# A helical minibinder against a Vallitalea transcriptional repressor

The target is a transcriptional repressor from Vallitalea, or possibly one domain of it: MKTSSNANQVMNDLMEKMDIRMTYQRKIILSILIDNIDKHLTANEIYSLIKVKNDVIGMATIYRTIDILLDKGIVIKHDFGDSAAKYELEIEKNKNHHHLICKKCGKVIEVSGLLKEDFYEKILREKGFQCTEYRLKIFGYCDKCRS

The starting minibinder has 94 residues: MIEEKIKELKKELKEYKEWYKALEKGDYENFNLEKLPFELIKDAYKDAGKEIKDPEEPGLPEDPELKDHFLDNIDEEIVLLEIKLKKLKKELKQ

Backbone model:
């Protein structure tokens, strides 16, 4: 579809960043992650999404590919304690995601858009510092722990 | 120790690279399927959507689609071995 042109550009940028051969399983797994760029996916969810596209790639192959992508800095792993690890692309869009951390139970809640982009202009104006990214960790209490 | 593990990994990496080249060129006289870990063979068949009819003698990957999955799985092991080797070399210098 015509909306896949941005996905192709992201794929091309990642392929240029990678210093390894682009195998079939690398390409299909990256395609799944690009198509789900706003989500954190477990390996099982990646497997299921591959099957929806009528492909067959085993779990062992998925884990091996993820390990390579982690080492190359293409993918970030989020370990949230008792649940399965989740993965997302390490790209500019995802670098501005922030975390709310419950001080009591350790629950991590991802949020975006906490600060308006004009604070970069304020910092440049006041300090002469050109910002490229920011990441916030905000500590507090989740809905279950805030009583 | 670490030095012995590095030596073992270099030997394994060289062997996988030789297998990759042989399979890529279709040089089946130098492709020793028996020396590949069975899990790699099993994974390649699964990734191709195929069943191994004789687990004791899976046969050469003459089917082009199966061959491509063998090549991909061997390449992944090469990259993983290179990552492990780089990490161990860094530890040795510390």

The site has two neighbouring stretches. Target Ile20 to Arg26 presents two arginines, Thr23, Tyr24 and Gln25. Target Val56 to Asp71 runs from a loop around Gly58 into a helix bearing Thr61, Arg64 and Ile68. The binder's third helix spans both stretches, its second meets the Gly58 loop and adjoining helix, and its first reaches Arg21.

Computation, not measurement, supplies every structure here and every verdict on whether binding strengthens, weakens or holds. Each design is made from, and compared with, the best so far, called the template.

## The third helix and its flanks

The first design changes binder Asp72 to Glu and Asp75 to His, and is far inferior by the score. In the template, Asp72 lies against target Thr23 and Gln25 and hydrogen-bonds to the Tyr24 backbone, while Asp75 pairs with target Arg26. The variant cannot be placed reliably. Overreaching a backbone partner and removing a negative charge are both plausible costs.

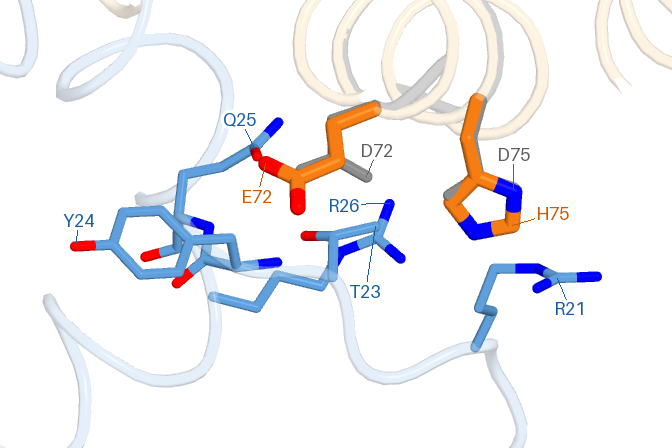
Asp72 to Glu and Asp75 to His are laid onto the template's pose, with old side chains gray, new ones orange, and target Arg21 and Thr23 to Arg26 blue. Here and below, any dashes link polar atoms that lie close in one sampled model; the description keeps to bonds found in a majority of the models.

Changing binder Asp68 to Met and Glu77 to Ile gives a far superior score. Asp68 has no stable partner, whereas Met68 rests on target Tyr24, whose ring suits a flexible nonpolar chain. Position 77 only grazes target Arg64 before and after. Elsewhere, binder Asp47 and His69 gain hydrogen bonds to target Gln25, and Asp75 gains a salt bridge to target Arg21. The credit cannot be divided, and both replacements enter the template.

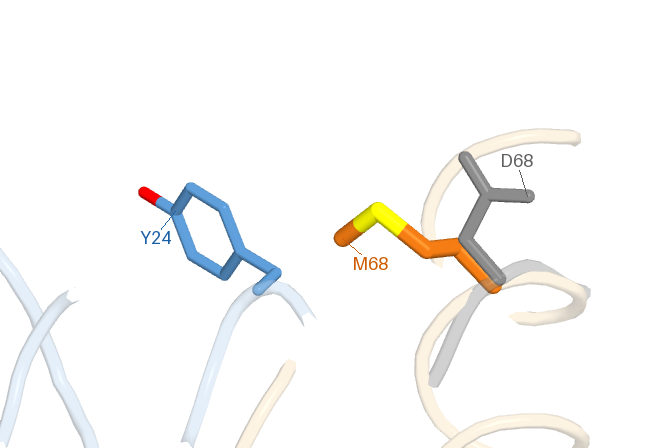
Binder Asp68 to Met is shown beside target Tyr24.

With binder Leu80 to Ile and Lys84 to Glu, the design is inferior by the score. Ile80 meets target Arg64 and Ile68 as leucine does, and neither residue at 84 holds a lasting contact. The contacts do not explain the loss.

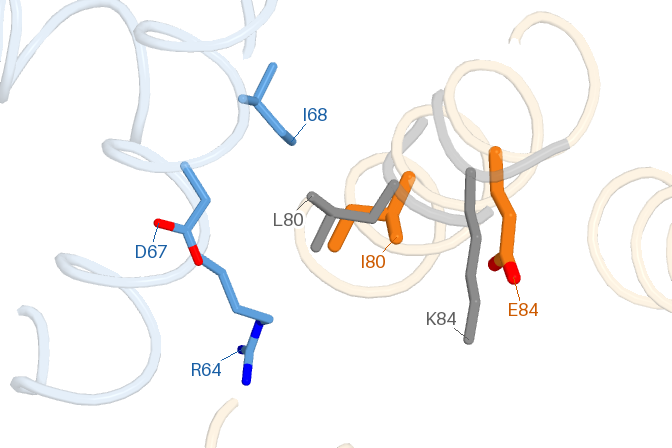
Leu80 to Ile and Lys84 to Glu appear with target Arg64, Asp67 and Ile68.

Binder Asp72 to Met with Glu76 to Tyr scores as far inferior. The template's Glu76 forms a salt bridge with target Arg64, hydrogen-bonds to Thr65 and touches Ile68, while its Asp72 holds the target's Tyr24 backbone. No dependable arrangement emerges for the variant, perhaps because two engaged carboxylates give way to larger, uncharged groups.

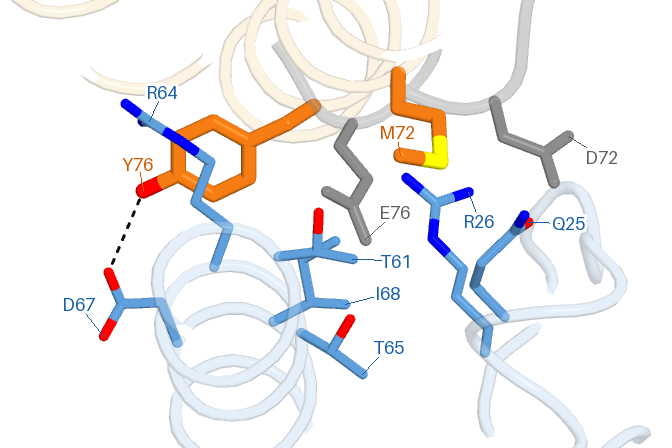
Glu76 to Tyr and Asp72 to Met are drawn with target residues including Gln25, Arg26, Arg64 and Thr65.

The next design takes binder Glu76 to Phe and Lys87 to Met, and the score marks it far inferior. The replacements remove the charges behind two salt bridges, from Glu76 to target Arg64 and from Lys87 to target Asp71. Those pairings may matter, although the variant's position is too uncertain to assign new contacts.

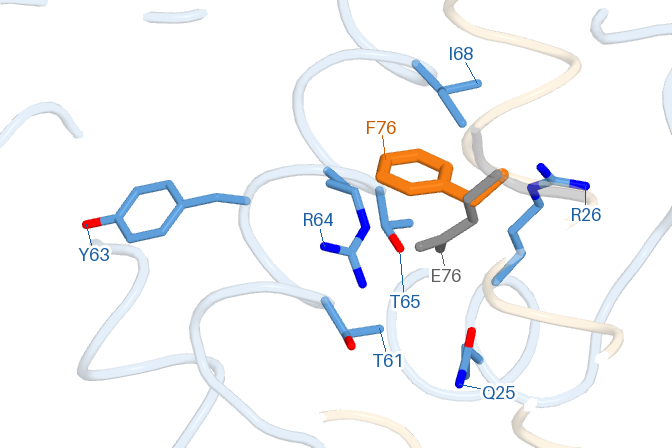
Glu76 to Phe is laid onto the template's pose near target Arg26, Arg64, Thr65 and Ile68.

Binder Leu40 to Ser and Leu80 to His together are far inferior by the score. Leu40 only brushes target Arg64, while Leu80 lies on Arg64 and Ile68. Polar histidine may suit that carbon-rich patch poorly, and serine may weaken the binder's own packing, but there is no trustworthy model of the complex to tell these apart.

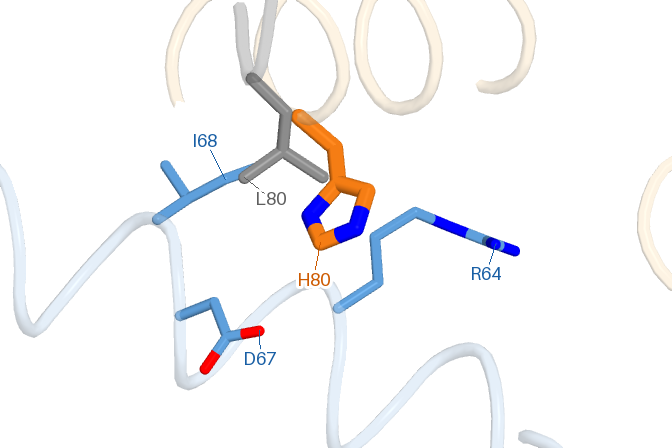
Leu80 to His is shown with target Arg64, Asp67 and Ile68.

Taking binder Tyr20 to Trp and Glu76 to Asp makes the design far superior by the score. Either ring at 20 rests against target Arg21. Asp76 gives up the hydrogen bond to target Thr65, stays against Ile68, and now pairs with Arg26 as well as Arg64. The shorter acid appears to fit between the arginines, linking the two stretches of the site, though the broader tryptophan ring may also contribute. This design becomes the template.

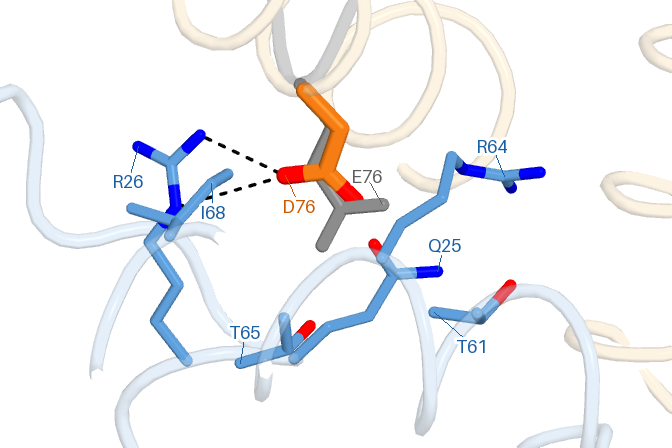
Glu76 to Asp appears among target Gln25, Arg26, Thr61, Arg64, Thr65 and Ile68.

## The target's Gly58 loop, Asp71 edge and Gln25

The design with binder Asp47 to Tyr and Lys87 to His is far inferior by the score. Asp47 hydrogen-bonds to target Gln25, Thr61 and the Gly58 backbone. Tyr47 spreads onto target Tyr24 and Val56 but keeps only the Thr61 bond, and binder Met68 loses its hold on target Tyr24. Position 87 stays marginal to target Asp71. The added surface seems a poor exchange for the polar network.

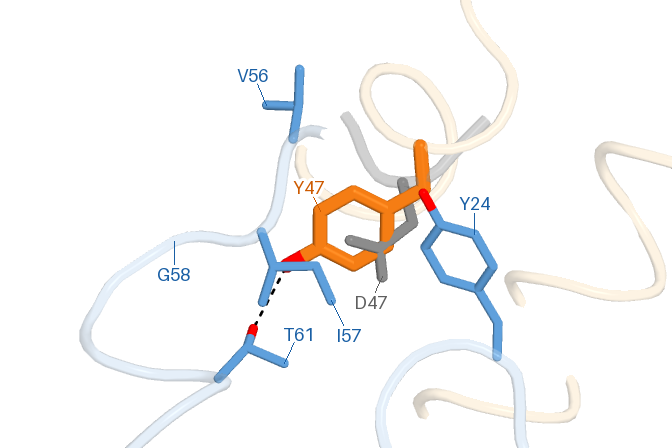
Asp47 to Tyr is shown, with the old binder laid onto the new pose, beside target Tyr24, Val56, Ile57, Gly58 and Thr61.

For binder Val79 to Leu and Ile83 to His, the score is inferior. Leu79 retains target Ile20 and Ile68, and His83 adds a hydrogen bond to target Asp71. Nearby packing grows, but farther off binder Asp72 and His69 lose contacts with target Tyr24, as does Asp47 with target Ile57. Larger residues at this end may unseat the other.

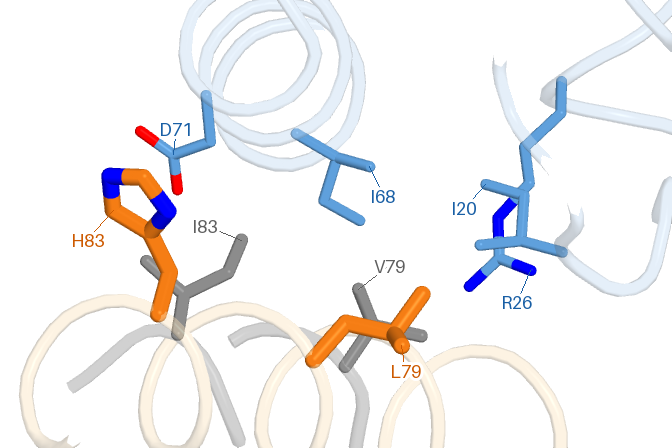
Val79 to Leu and Ile83 to His are drawn with target Ile20, Arg26, Ile68 and Asp71.

Binder Gly49 to Phe, in a loop, and Asn73 to His, on the third helix, yield a far inferior score. Asn73 hydrogen-bonds to target Gln25, which His73 merely skims. Gly49 grazes target Val56, and Phe49 finds no steady partner. Binder Lys50 gains links to target Asp55 and Val56, but Asp47 loses target Gln25 and Ile57. Both the thinner bonding around Gln25 and the loss of a flexible glycine could be responsible.

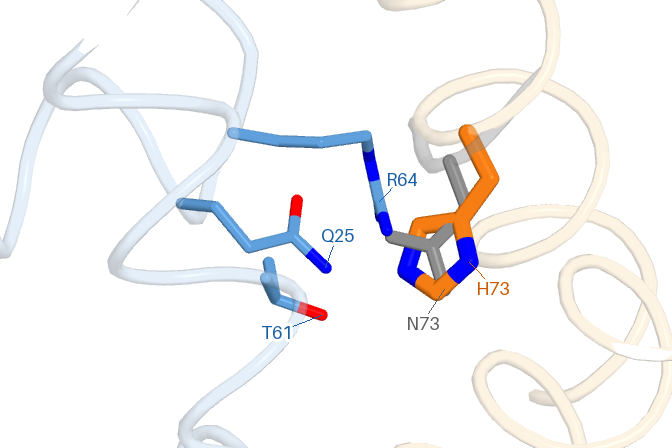
Asn73 to His appears beside target Gln25, Thr61 and Arg64.

Lengthening two second-helix acids, Asp43 to Glu and Asp47 to Glu, is inferior by the score. Glu43 keeps the salt bridge to target Arg64 and adds hydrogen bonds at Ala60 and Thr61. Glu47 still bonds to target Gly58 and Thr61, but both it and binder His69 let go of Gln25. The new contacts apparently fail to repay those lost.

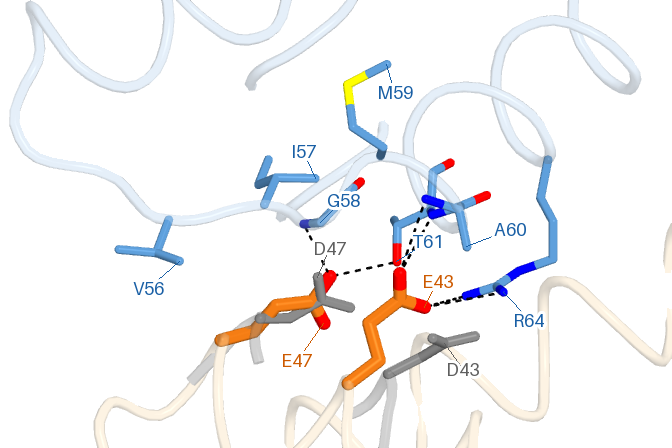
Asp47 to Glu and Asp43 to Glu are shown along target Val56 to Thr61 and Arg64.

When binder Asn73 to His accompanies Ile77 to Gln, the design scores as inferior. His73 trades the bond to target Gln25 for one to Arg64 and contact with Thr61, while position 77 remains peripheral. Binder Asp76 picks up target Gln25, but Asp47 and His69 release it, again suggesting that the template's arrangement around this amide is preferred.

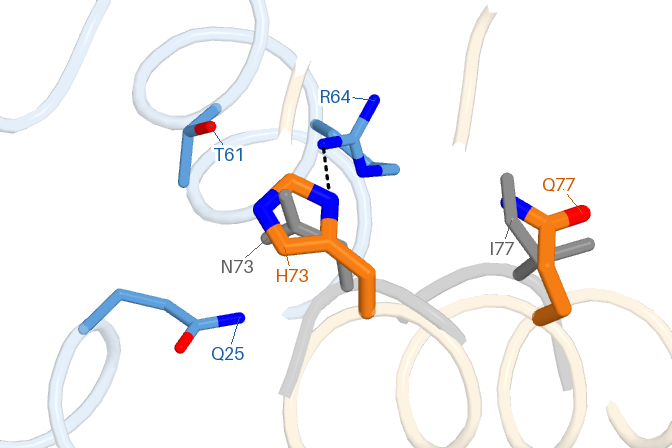
Asn73 to His and Ile77 to Gln are drawn with target Gln25, Thr61 and Arg64.

## Around the target's arginines and the adjoining loop

Binder Asp47 to Glu combined with Leu80 to Tyr is far inferior by the score. In the template, Asp47 bonds to target Gln25, Gly58 and Thr61, and Leu80 covers target Arg64 and Ile68. The variant has no reliable placement. Since Glu47 permits a defined complex alongside Glu43, suspicion falls on the bulky tyrosine, though it is not tested alone.

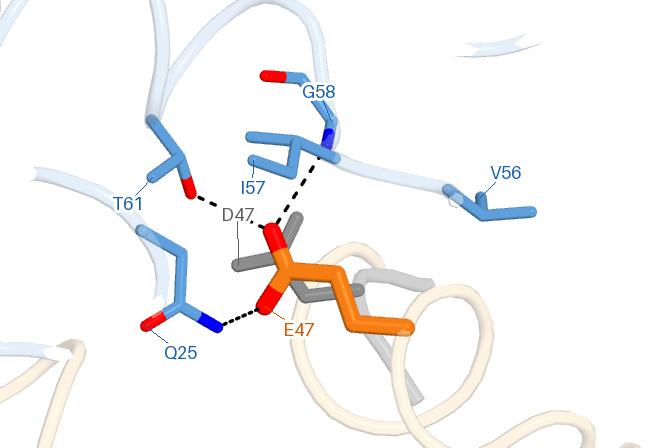
Asp47 to Glu appears with target Gln25, Val56, Ile57, Gly58 and Thr61.

The score rates binder Lys46 to Leu with Asp75 to Trp as far inferior. Leu46 still touches target Gly58, and Trp75 still lies on target Arg21 and Thr23, but the salt bridges to Arg21 and Arg26 disappear. With the packing partners unchanged, the missing charge is the likeliest cause.

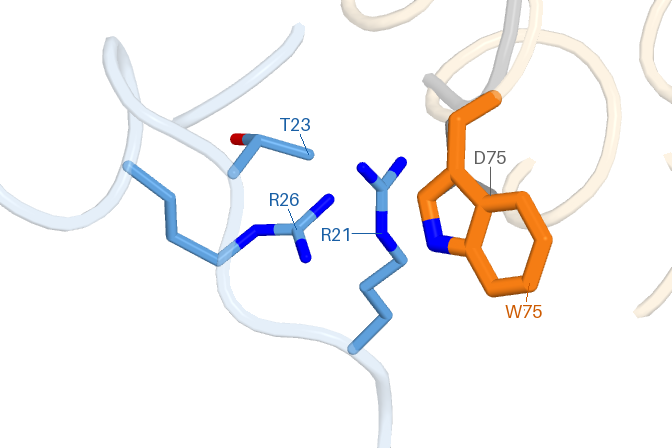
Asp75 to Trp is shown against target Arg21, Thr23 and Arg26.

A design carrying binder Lys46 to Trp and Asn73 to Ser is inferior by the score. Lys46 rests on target Gly58, whereas tryptophan only skirts that loop and target Tyr47. Serine, probably too short, lacks asparagine's bond to target Gln25. Binder Asp47 also loses its packing against target Ile57 and Thr61.

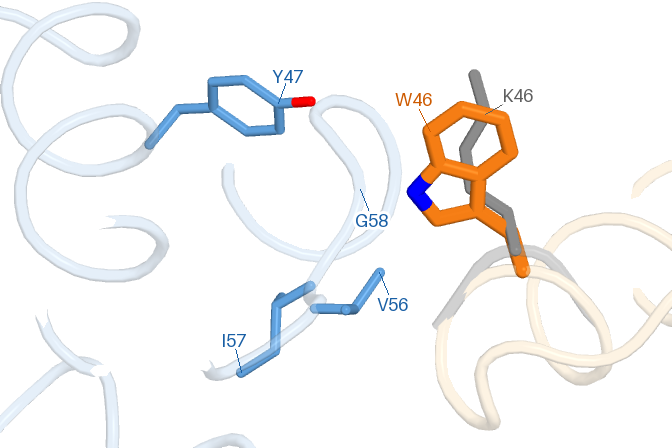
Lys46 to Trp is drawn with target Tyr47, Val56, Ile57 and Gly58.

Changing binder Asp76 to Glu and Ile83 to Ala produces a far inferior score. Glu76 bonds to target Gln25 and touches Ile68 but pairs with neither Arg26 nor Arg64. Ala83 scarcely reaches target Asp71, on which isoleucine rests. The result supports a preference for the shorter acid at 76, although lost packing at 83 may share the blame.

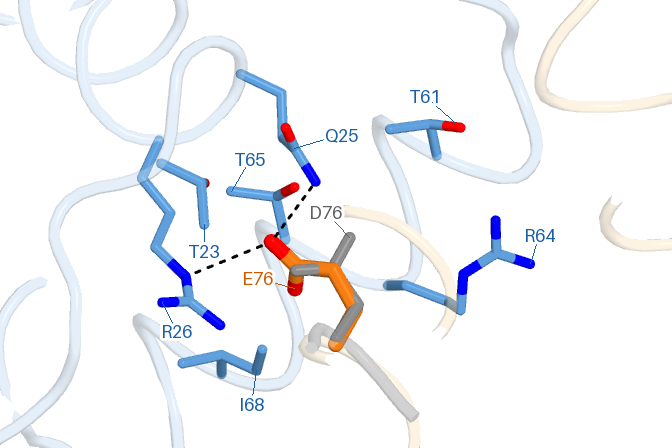
Asp76 to Glu appears with target residues including Gln25, Arg26, Arg64 and Ile68.

## The whole interface

The best design carries Tyr20 to Trp, Asp68 to Met, Glu76 to Asp and Glu77 to Ile. It is far superior to the start by the score, and its interface is predicted with confidence.

Its sequence is: MIEEKIKELKKELKEYKEWWKALEKGDYENFNLEKLPFELIKDAYKDAGKEIKDPEEPGLPEDPELKMHFLDNIDDIIVLLEIKLKKLKKELKQ

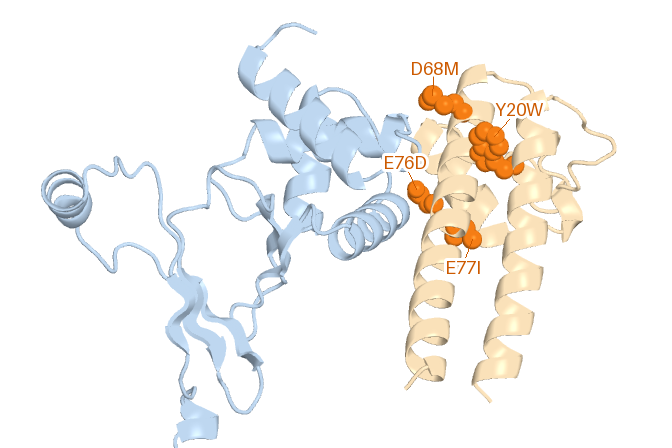
The whole complex shows the target in pale blue and the binder in pale orange, with side chains that differ from the start as orange spheres.

Because the replacements come in pairs, preferences at single positions are inferences. The predictions favor short acids along the binder's third helix: Asp72 at the target's Tyr24 backbone, Asp75 at Arg21 and Arg26, and Asp76 between Arg26 and Arg64. On the second helix they favor Asp43 facing target Arg64 and Asp47 at Gly58 and Thr61. Binder Asp47, His69 and Asn73 together supply the hydrogen bonds to target Gln25.

Around this polar centre, the favored design sets Trp20 on target Arg21, Met68 on Tyr24 and Lys46 on Gly58, with the moderately sized aliphatic Val79, Leu80 and Ile83 along the target helix from Arg64 to Asp71. Predicted binding falls in designs that neutralize or lengthen the central acids, substitute Leu80, or add peripheral contacts at the expense of those with target Tyr24 and Gln25.